The surface this binder covers is a patch of short strands and surrounding loops on a Streptomyces DUF4232 domain-containing protein. It mixes aromatic rings and prolines with exposed backbone and charged side chains, several of them arginines. The binder is a 64-residue minibinder with four strands and a helix.

Target sequence: MATACGNDSAPSPSGTGSAHPTAAASDSRPATGPSPAGTSAEPSVSGTTHAGTPRCTRGDLGLSLGRVSPGAGNLYAPLVFTNTGSEACTLRGFPGVTLLDGTGHRIGAPAERQGETYPAVVLAPGDSAYAALHTVNKGVSDQPCREPADRVQAYPPGSTWALRADARGFTVCGGVFEVSAVRPGTGP

Starting binder sequence: DNLGEYMTVHRYDKKKKENYIMNIEFDEDEGLYTVRVWYEGDESDEPEIYKLTKAGLKALLAAA

Folding the sequences together gives this model.
């Protein structure tokens, strides 16, 4: 780079100008230094989804599981994604969700996706989107309950990386474990 | 119409002699399907994850 600073910048010209590169360079925005190939070649290539707002990335999301809400033999709990970053980002679709025991091993099958799709949710810093987890009360079906979960693990929609949160003993029963697409807010 | 396709598929892997589950979701931003595969006997919860074209997904499903 020392060479870089001395050599290539110089050759010469100068400005002959053609600084036209300038114009090109400036429309790019990278305004930033050299691209660290391989290190920052990430979301910028595939992250933009809604109105130019990129998809949320690993470092910008937190996960939590809200309180169980019973109703008519059903149990629902909101799986909440919160934008903990400094920029707006989006989520759309169904997360991949599994339950883990206290040693980090998976308890049973992942949640099955259920219900309608929804438009992308734009999360300003501090905003949340949730997916509803669904199971049934013990005894609604002949099928037994799984062991109570220690953690919930979720791959945000479309993501290849996961987040974990306290499952608060969430227990799948009756062979029913379903997850909705994300919607705005922290719960219904 | 749907904003994306999704499904959960249960299959048997003859080599590993083990059942597995695939979660399949179309990612409209990438134009690819995200496929996550969990094996029932795998104690870790680290699925195999693939990004497939529609043709690739059809081939994967047909091969099973």
């Amino acid at each position: 780079m020392a060479t870089a600073c001395g050599n290539d910048s110089a050759p010469s010209p100068s400005g002959t100008g053609s600084a036209h590169p300038t114009a090109a360079a400036s429309d790019s925005r990278p305004a930033t230094g050299p691209s660290p190939a391989g290190t920052s070649a990430e979301p910028s290539v595939s992250g933009t989804t809604h109105a130019g707002t990129p998809r949320c990335t690993r470092g910008d999301l937190g996960l939590s599981l809200g309180r169980v809400s019973p109703g008519a033999g059903n149990l629902y709990a909101p799986l909440v994604f919160t934008n903990t970053g400094s920029e707006a980002c989006t989520l759309r679709g169904f997360p991949g969700v599994t339950l883990l025991d206290g040693t980090g091993h998976r308890i049973g099958a992942p949640a099955e996706r259920q219900g309608e799709t929804y438009p992308a949710v734009v999360l300003a810093p501090g905003d949340s989107a949730y997916a509803a987890l669904h199971t049934v009360n013990k005894g609604v079906s002949d099928q037994p309950c799984r062991e109570p979960a220690d953690r919930v693990q979720a791959y945000p929609p479309g993501s290849t990386w996961a987040l974990r949160a306290d499952a608060r003993g969430f227990t799948v029963c009756g062979g029913v474990f379903e997850v909705s697409a994300v919607r705005p807010g922290t719960g219904p | 119409d749907n904003l994306g396709e999704y499904m959960t598929v249960h299959r048997y892997d003859k080599k590993k002699k083990e059942n597995y589950i695939m979660n399949i979701e179309f990612d409209e931003d990438e134009g690819l399907y995200t496929v996550r595969v969990w094996y029932e006997g795998d104690e870790s919860d680290e699925p195999e994850i693939y990004k497939l074209t529609k043709a690739g997904l059809k081939a994967l499903l047909a091969a099973a």

All structures here are computed, and every effect on binding is an estimate drawn from them that no experiment has checked. Each mutant makes one replacement in the running best, initially the starting binder, and is judged against it.

What does D45A do in the binder loop between the third and fourth strands? It is predicted to improve binding. Asp45 forms a salt bridge with the target's Arg106 and hydrogen bonds with its Thr98 and Gln153. Alanine gives up these side-chain bonds but still touches target Leu100 and keeps the backbone hydrogen bond to Gln153. Elsewhere, binder Glu5 gains a salt bridge with target Arg92. Perhaps fitting a carboxylate here and stripping away its water costs more than its bonds repay. D45A is carried forward.

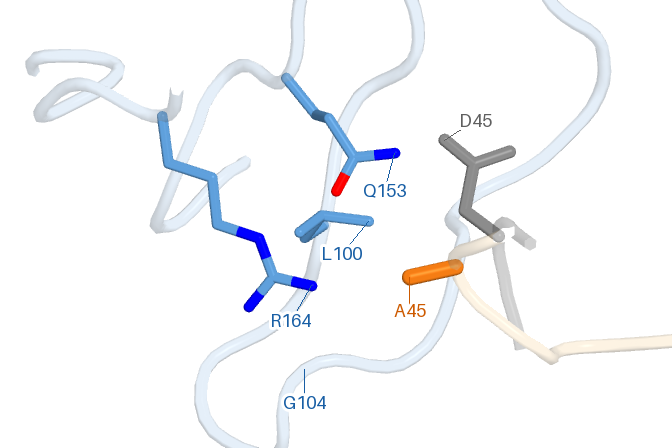
D45A, with the old side chain in gray, the new one in orange, and target residues Leu100, Gly104, Gln153 and Arg164 in blue. Throughout, dashed lines are the polar contacts of just the one model drawn; the discussion ignores those that don't recur across predictions.

How does P47W fare, further along the same loop? The replacement is predicted to be neutral. Pro47 rests against the target's Tyr155, while tryptophan also reaches its Gly96 and Pro110 and hydrogen bonds with Thr98 and, through the binder backbone, Tyr155. However, the binder shifts, and its His10 and Arg36 lose hydrogen bonds to the target. Gains and losses seem to cancel, and Pro47 stays.

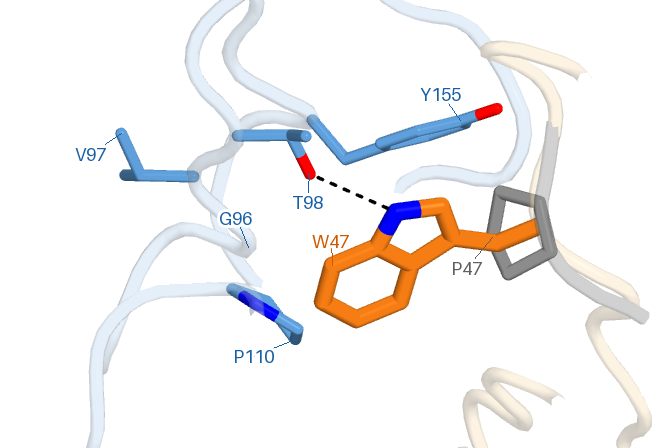
P47W beside target residues Gly96, Thr98, Pro110 and Tyr155.

What follows from Y6I, on the binder's first strand? This mutant is predicted to impair binding severely. Tyr6 lies against the target's Phe94, Arg113 and Thr117 and hydrogen bonds to the backbone of Gly115. With isoleucine, the binder cannot be placed reliably on the target. A shorter, branched side chain probably cannot stand in for the flat ring and its hydroxyl, and Tyr6 is retained.

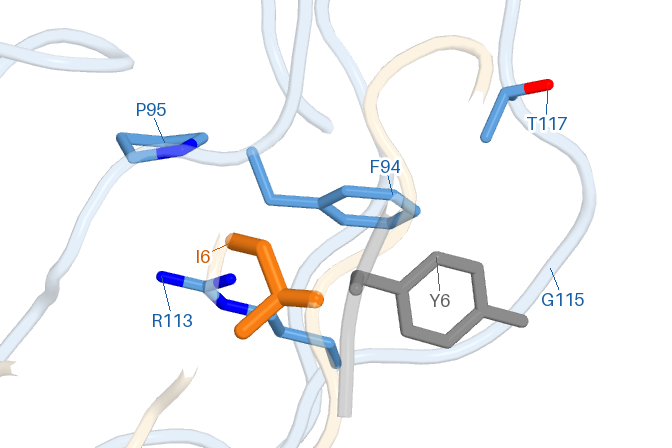
Y6I among target residues Phe94, Arg113, Gly115 and Thr117.

And E25L, which trades charge for hydrocarbon on the second strand? It is predicted to be deleterious. Glu25 makes a salt bridge with target Arg113 and a hydrogen bond to the backbone of target Phe94. Leucine can make neither and settles against target Pro157, while binder Glu5 loses its bridge to target Arg92. The nonpolar contact appears to be poor compensation, and the running best keeps Glu25.

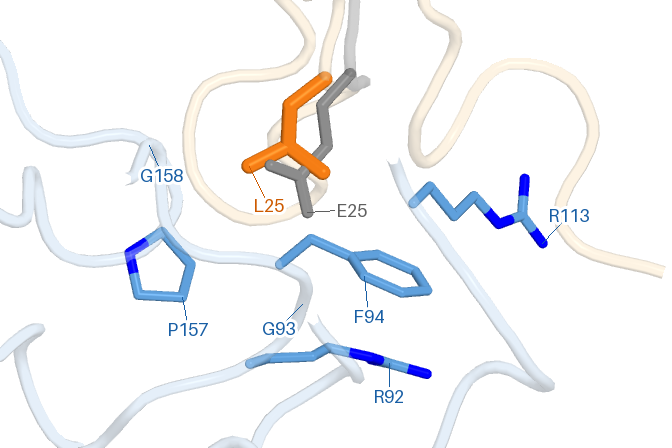
E25L with the target's Arg92, Phe94, Arg113 and Pro157.

What happens when T8D adds a charge to the first strand? The change is predicted to be beneficial. Thr8 only grazes the target's Glu112 and Arg113. Aspartate sits against both, forming a salt bridge with Arg113 and a hydrogen bond to its backbone, and binder Tyr6 gains a hydrogen bond to target Arg92. These gains apparently outweigh the nearby negative charge of Glu112 and a lost contact between binder Ile21 and target Ala109. T8D joins D45A in the running best.

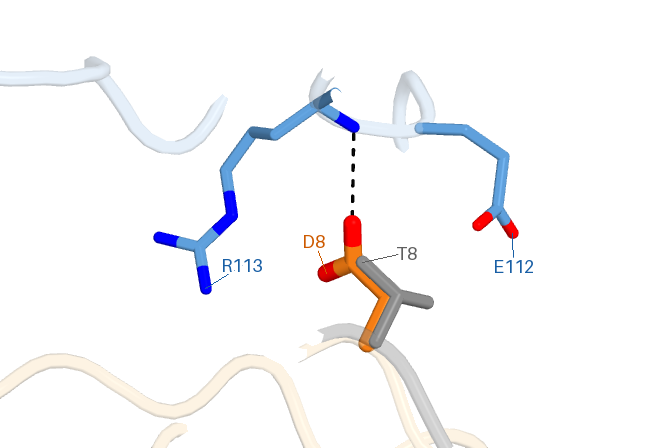
T8D next to target residues Glu112 and Arg113.

What does D27W bring to the second strand? It is predicted to be strongly deleterious. Asp27 pairs with the target's Arg55, whereas the tryptophan mutant has no dependable bound arrangement. The cause could be the lost charge pair, the bulk of the indole ring, or both, and this mutant cannot separate them. Asp27 remains.

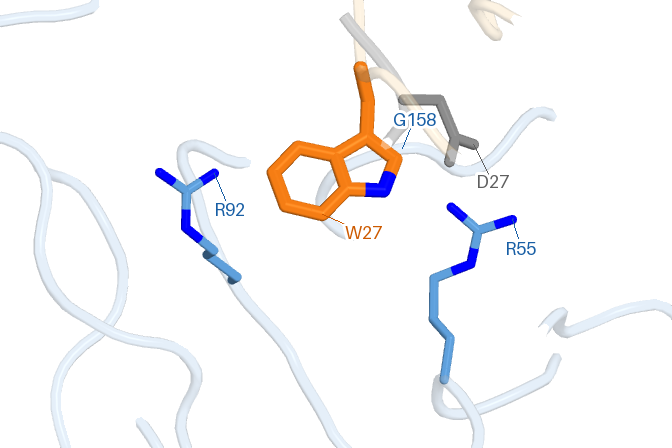
D27W near the target's Arg55, Arg92 and Gly158.

How about R36K, which exchanges one positive side chain for another on the third strand? It is predicted to impair binding greatly. Although close to the like charge of target Arg113, binder Arg36 leans on the target's Tyr155 and hydrogen bonds to the backbone of its Ser159. No convincing complex emerges with lysine. Charge alone therefore seems insufficient, and arginine's reach and flat, hydrogen-bonding guanidinium group may be what matters. Arg36 is kept.

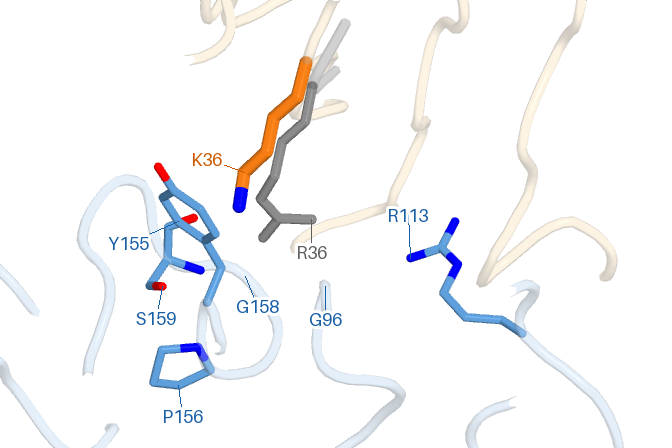
R36K with target residues Arg113, Tyr155, Gly158 and Ser159.

What comes of placing a ring on the second strand with N23Y? Binding is predicted to stay about the same. Asn23 touches target Arg113. Tyrosine also contacts the target's Pro110 and Ala111 and hydrogen bonds to the backbone from Pro110 through Glu112. The binder moves, and its Asp8 loses contact with target Glu112. The richer contacts bring no clear advantage, perhaps because the movement offsets them, and the running best is unchanged.

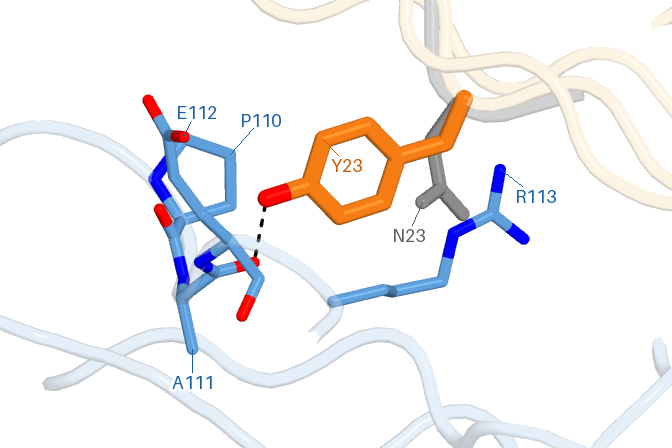
N23Y alongside the target's Pro110, Ala111, Glu112 and Arg113.

Back at binder position 45, what is the effect of A45F? This replacement is predicted to be highly deleterious. Phenylalanine keeps alanine's contact with target Leu100 and the backbone hydrogen bond to target Gln153, and adds contacts with Gln153 and target Arg164. Yet the binder shifts, bringing its Lys51 near the like charge of target Arg55. The ring may fit only by displacing the rest of the interface. Ala45 stays.

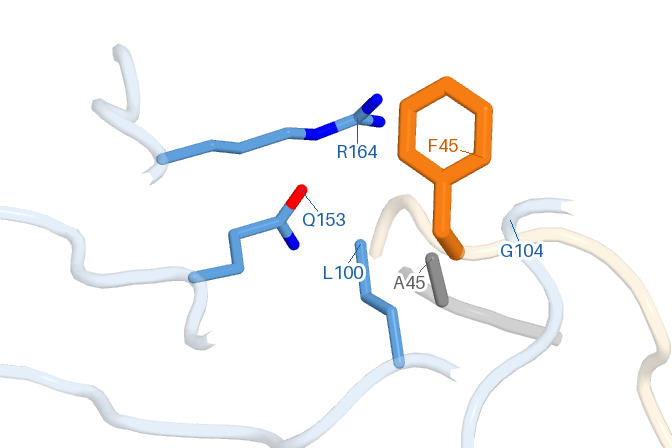
A45F among target residues Leu100, Gly104, Gln153 and Arg164.

What does the third strand make of W38V? The mutant is predicted to impair binding sharply. Trp38 spreads across the target's Thr98, Arg106 and Pro110, and with valine the binder finds no well-defined position. Valine is hydrophobic too, but presumably far too small to span these residues as the indole does. The running best retains Trp38.

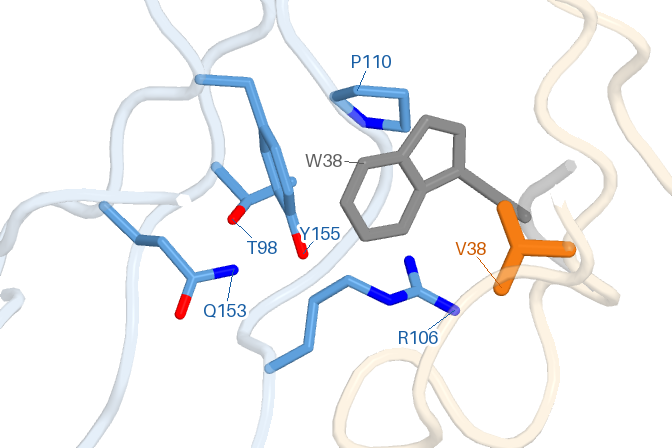
W38V with the target's Thr98, Arg106, Pro110 and Tyr155.

What if R36A removes the charge at binder position 36? This is predicted to be severely deleterious. Alanine would relieve any repulsion from target Arg113, but it lacks the side chain with which arginine reaches target Tyr155 and the Ser159 backbone, and the modelled complex is unreliable. Together with the lysine mutant, this suggests that arginine's particular contacts are worth more than the repulsion costs. Arg36 again remains.

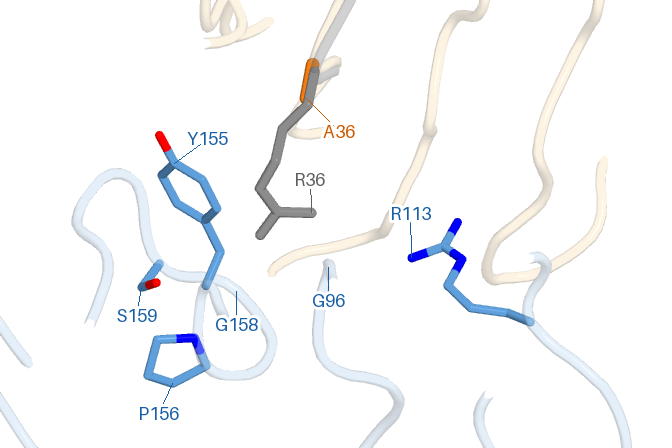
R36A beside target residues Arg113, Tyr155, Gly158 and Ser159.

How does the flexible side chain introduced by E25M compare? It is predicted to impair binding. In the running best, Glu25 bridges to target Arg113 and hydrogen bonds to the backbone of target Gly158. Methionine instead lies against the target's Pro157 and Gly158. The binder shifts, and its Tyr6, Asp8 and Asn23 each lose contacts. As with leucine, a nonpolar side chain seems unable to do the carboxylate's job, so Glu25 is kept.

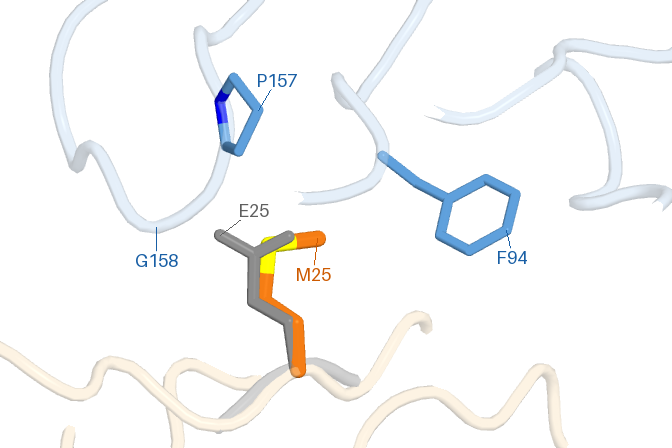
E25M near the target's Phe94, Pro157 and Gly158.

And a neutral amide in the loop, as in A45N? It is predicted to be strongly deleterious. Like alanine, asparagine touches target Leu100 and holds the backbone hydrogen bond to target Gln153, so local contacts do not explain the result. The binder does move: its Tyr6 and Glu25 lose hydrogen bonds to target Arg92 and Gly158, while new ones form with target Gly115 and Thr117. Since aspartate, phenylalanine and asparagine all trail alanine, small size may be what this position needs. Ala45 stays in place.

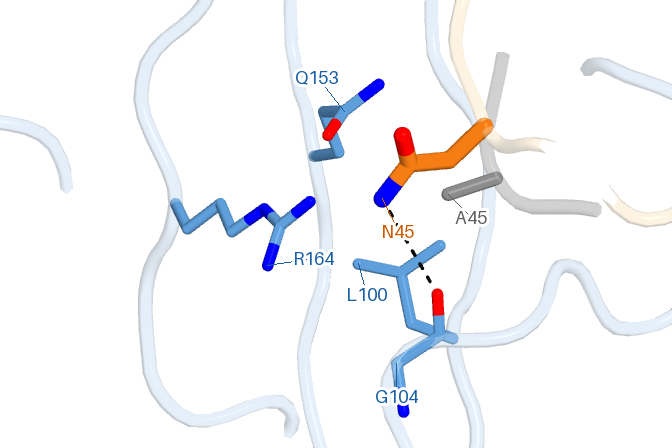
A45N with target residues Leu100, Gly104, Gln153 and Arg164.

What does T34L do on the third strand? It is predicted to improve binding. Thr34 scarcely reaches the target's Gly158 and Ser159, while the longer leucine rests against both. The binder adjusts its position, and its Glu43 gains contact with target His105. Leucine plausibly fills space that threonine leaves open beside this target loop. T34L enters the running best.

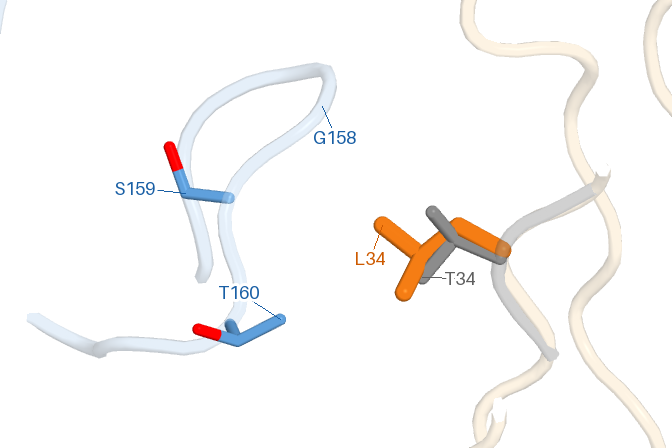
T34L next to the target's Gly158, Ser159 and Thr160.

What about G56H, in the binder's helix? It is predicted to impair binding greatly. Neither glycine nor histidine makes a lasting contact with the target, so the contacts offer no explanation, although the binder's placement changes. A larger side chain might disturb the binder's own fold, but that is conjecture. Gly56 is retained.

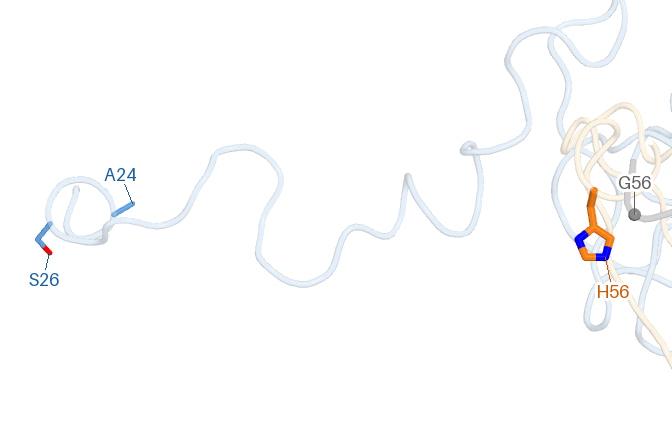
G56H shown with target residues Ala24 and Ser26.

The best design overall combines D45A, T8D and T34L. It is predicted to bind far better than the starting binder, and its interface is modelled with confidence.

Its sequence is: DNLGEYMDVHRYDKKKKENYIMNIEFDEDEGLYLVRVWYEGDESAEPEIYKLTKAGLKALLAAA

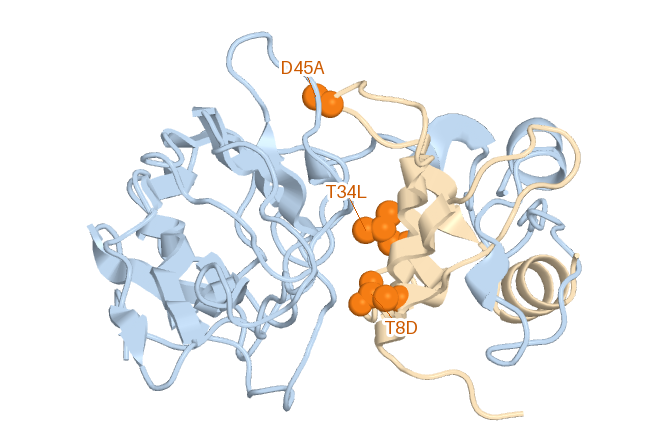
The whole final complex, with the target in pale blue, the binder in pale orange, and the side chains changed by D45A, T8D and T34L as orange spheres.

What, then, does this target want from a binder? The predictions favor acidic side chains facing its arginines: binder Asp8 and Glu25 at target Arg113, and binder Asp27 at target Arg55. They favor broad aromatic rings at binder positions 6 and 38, with tyrosine against the target's Phe94 and Arg113 and tryptophan across its Thr98, Arg106, Pro110 and Tyr155. Binder position 36 does best with arginine, which reaches target Tyr155 and the Ser159 backbone. Leucine suits position 34, against the target's Gly158 and Ser159, and a small alanine suits position 45, beside target Leu100.

The predictions argue against replacing the acids at binder positions 25 and 27 with nonpolar side chains, trading the rings at 6 and 38 for smaller branched ones, treating lysine as equivalent to Arg36, or enlarging Ala45. Histidine in place of Gly56 is also disfavored, even without a steady target contact. Larger rings at binder positions 23 and 47 add contacts with no predicted benefit, so each new contact has to be weighed against what happens across the rest of the interface.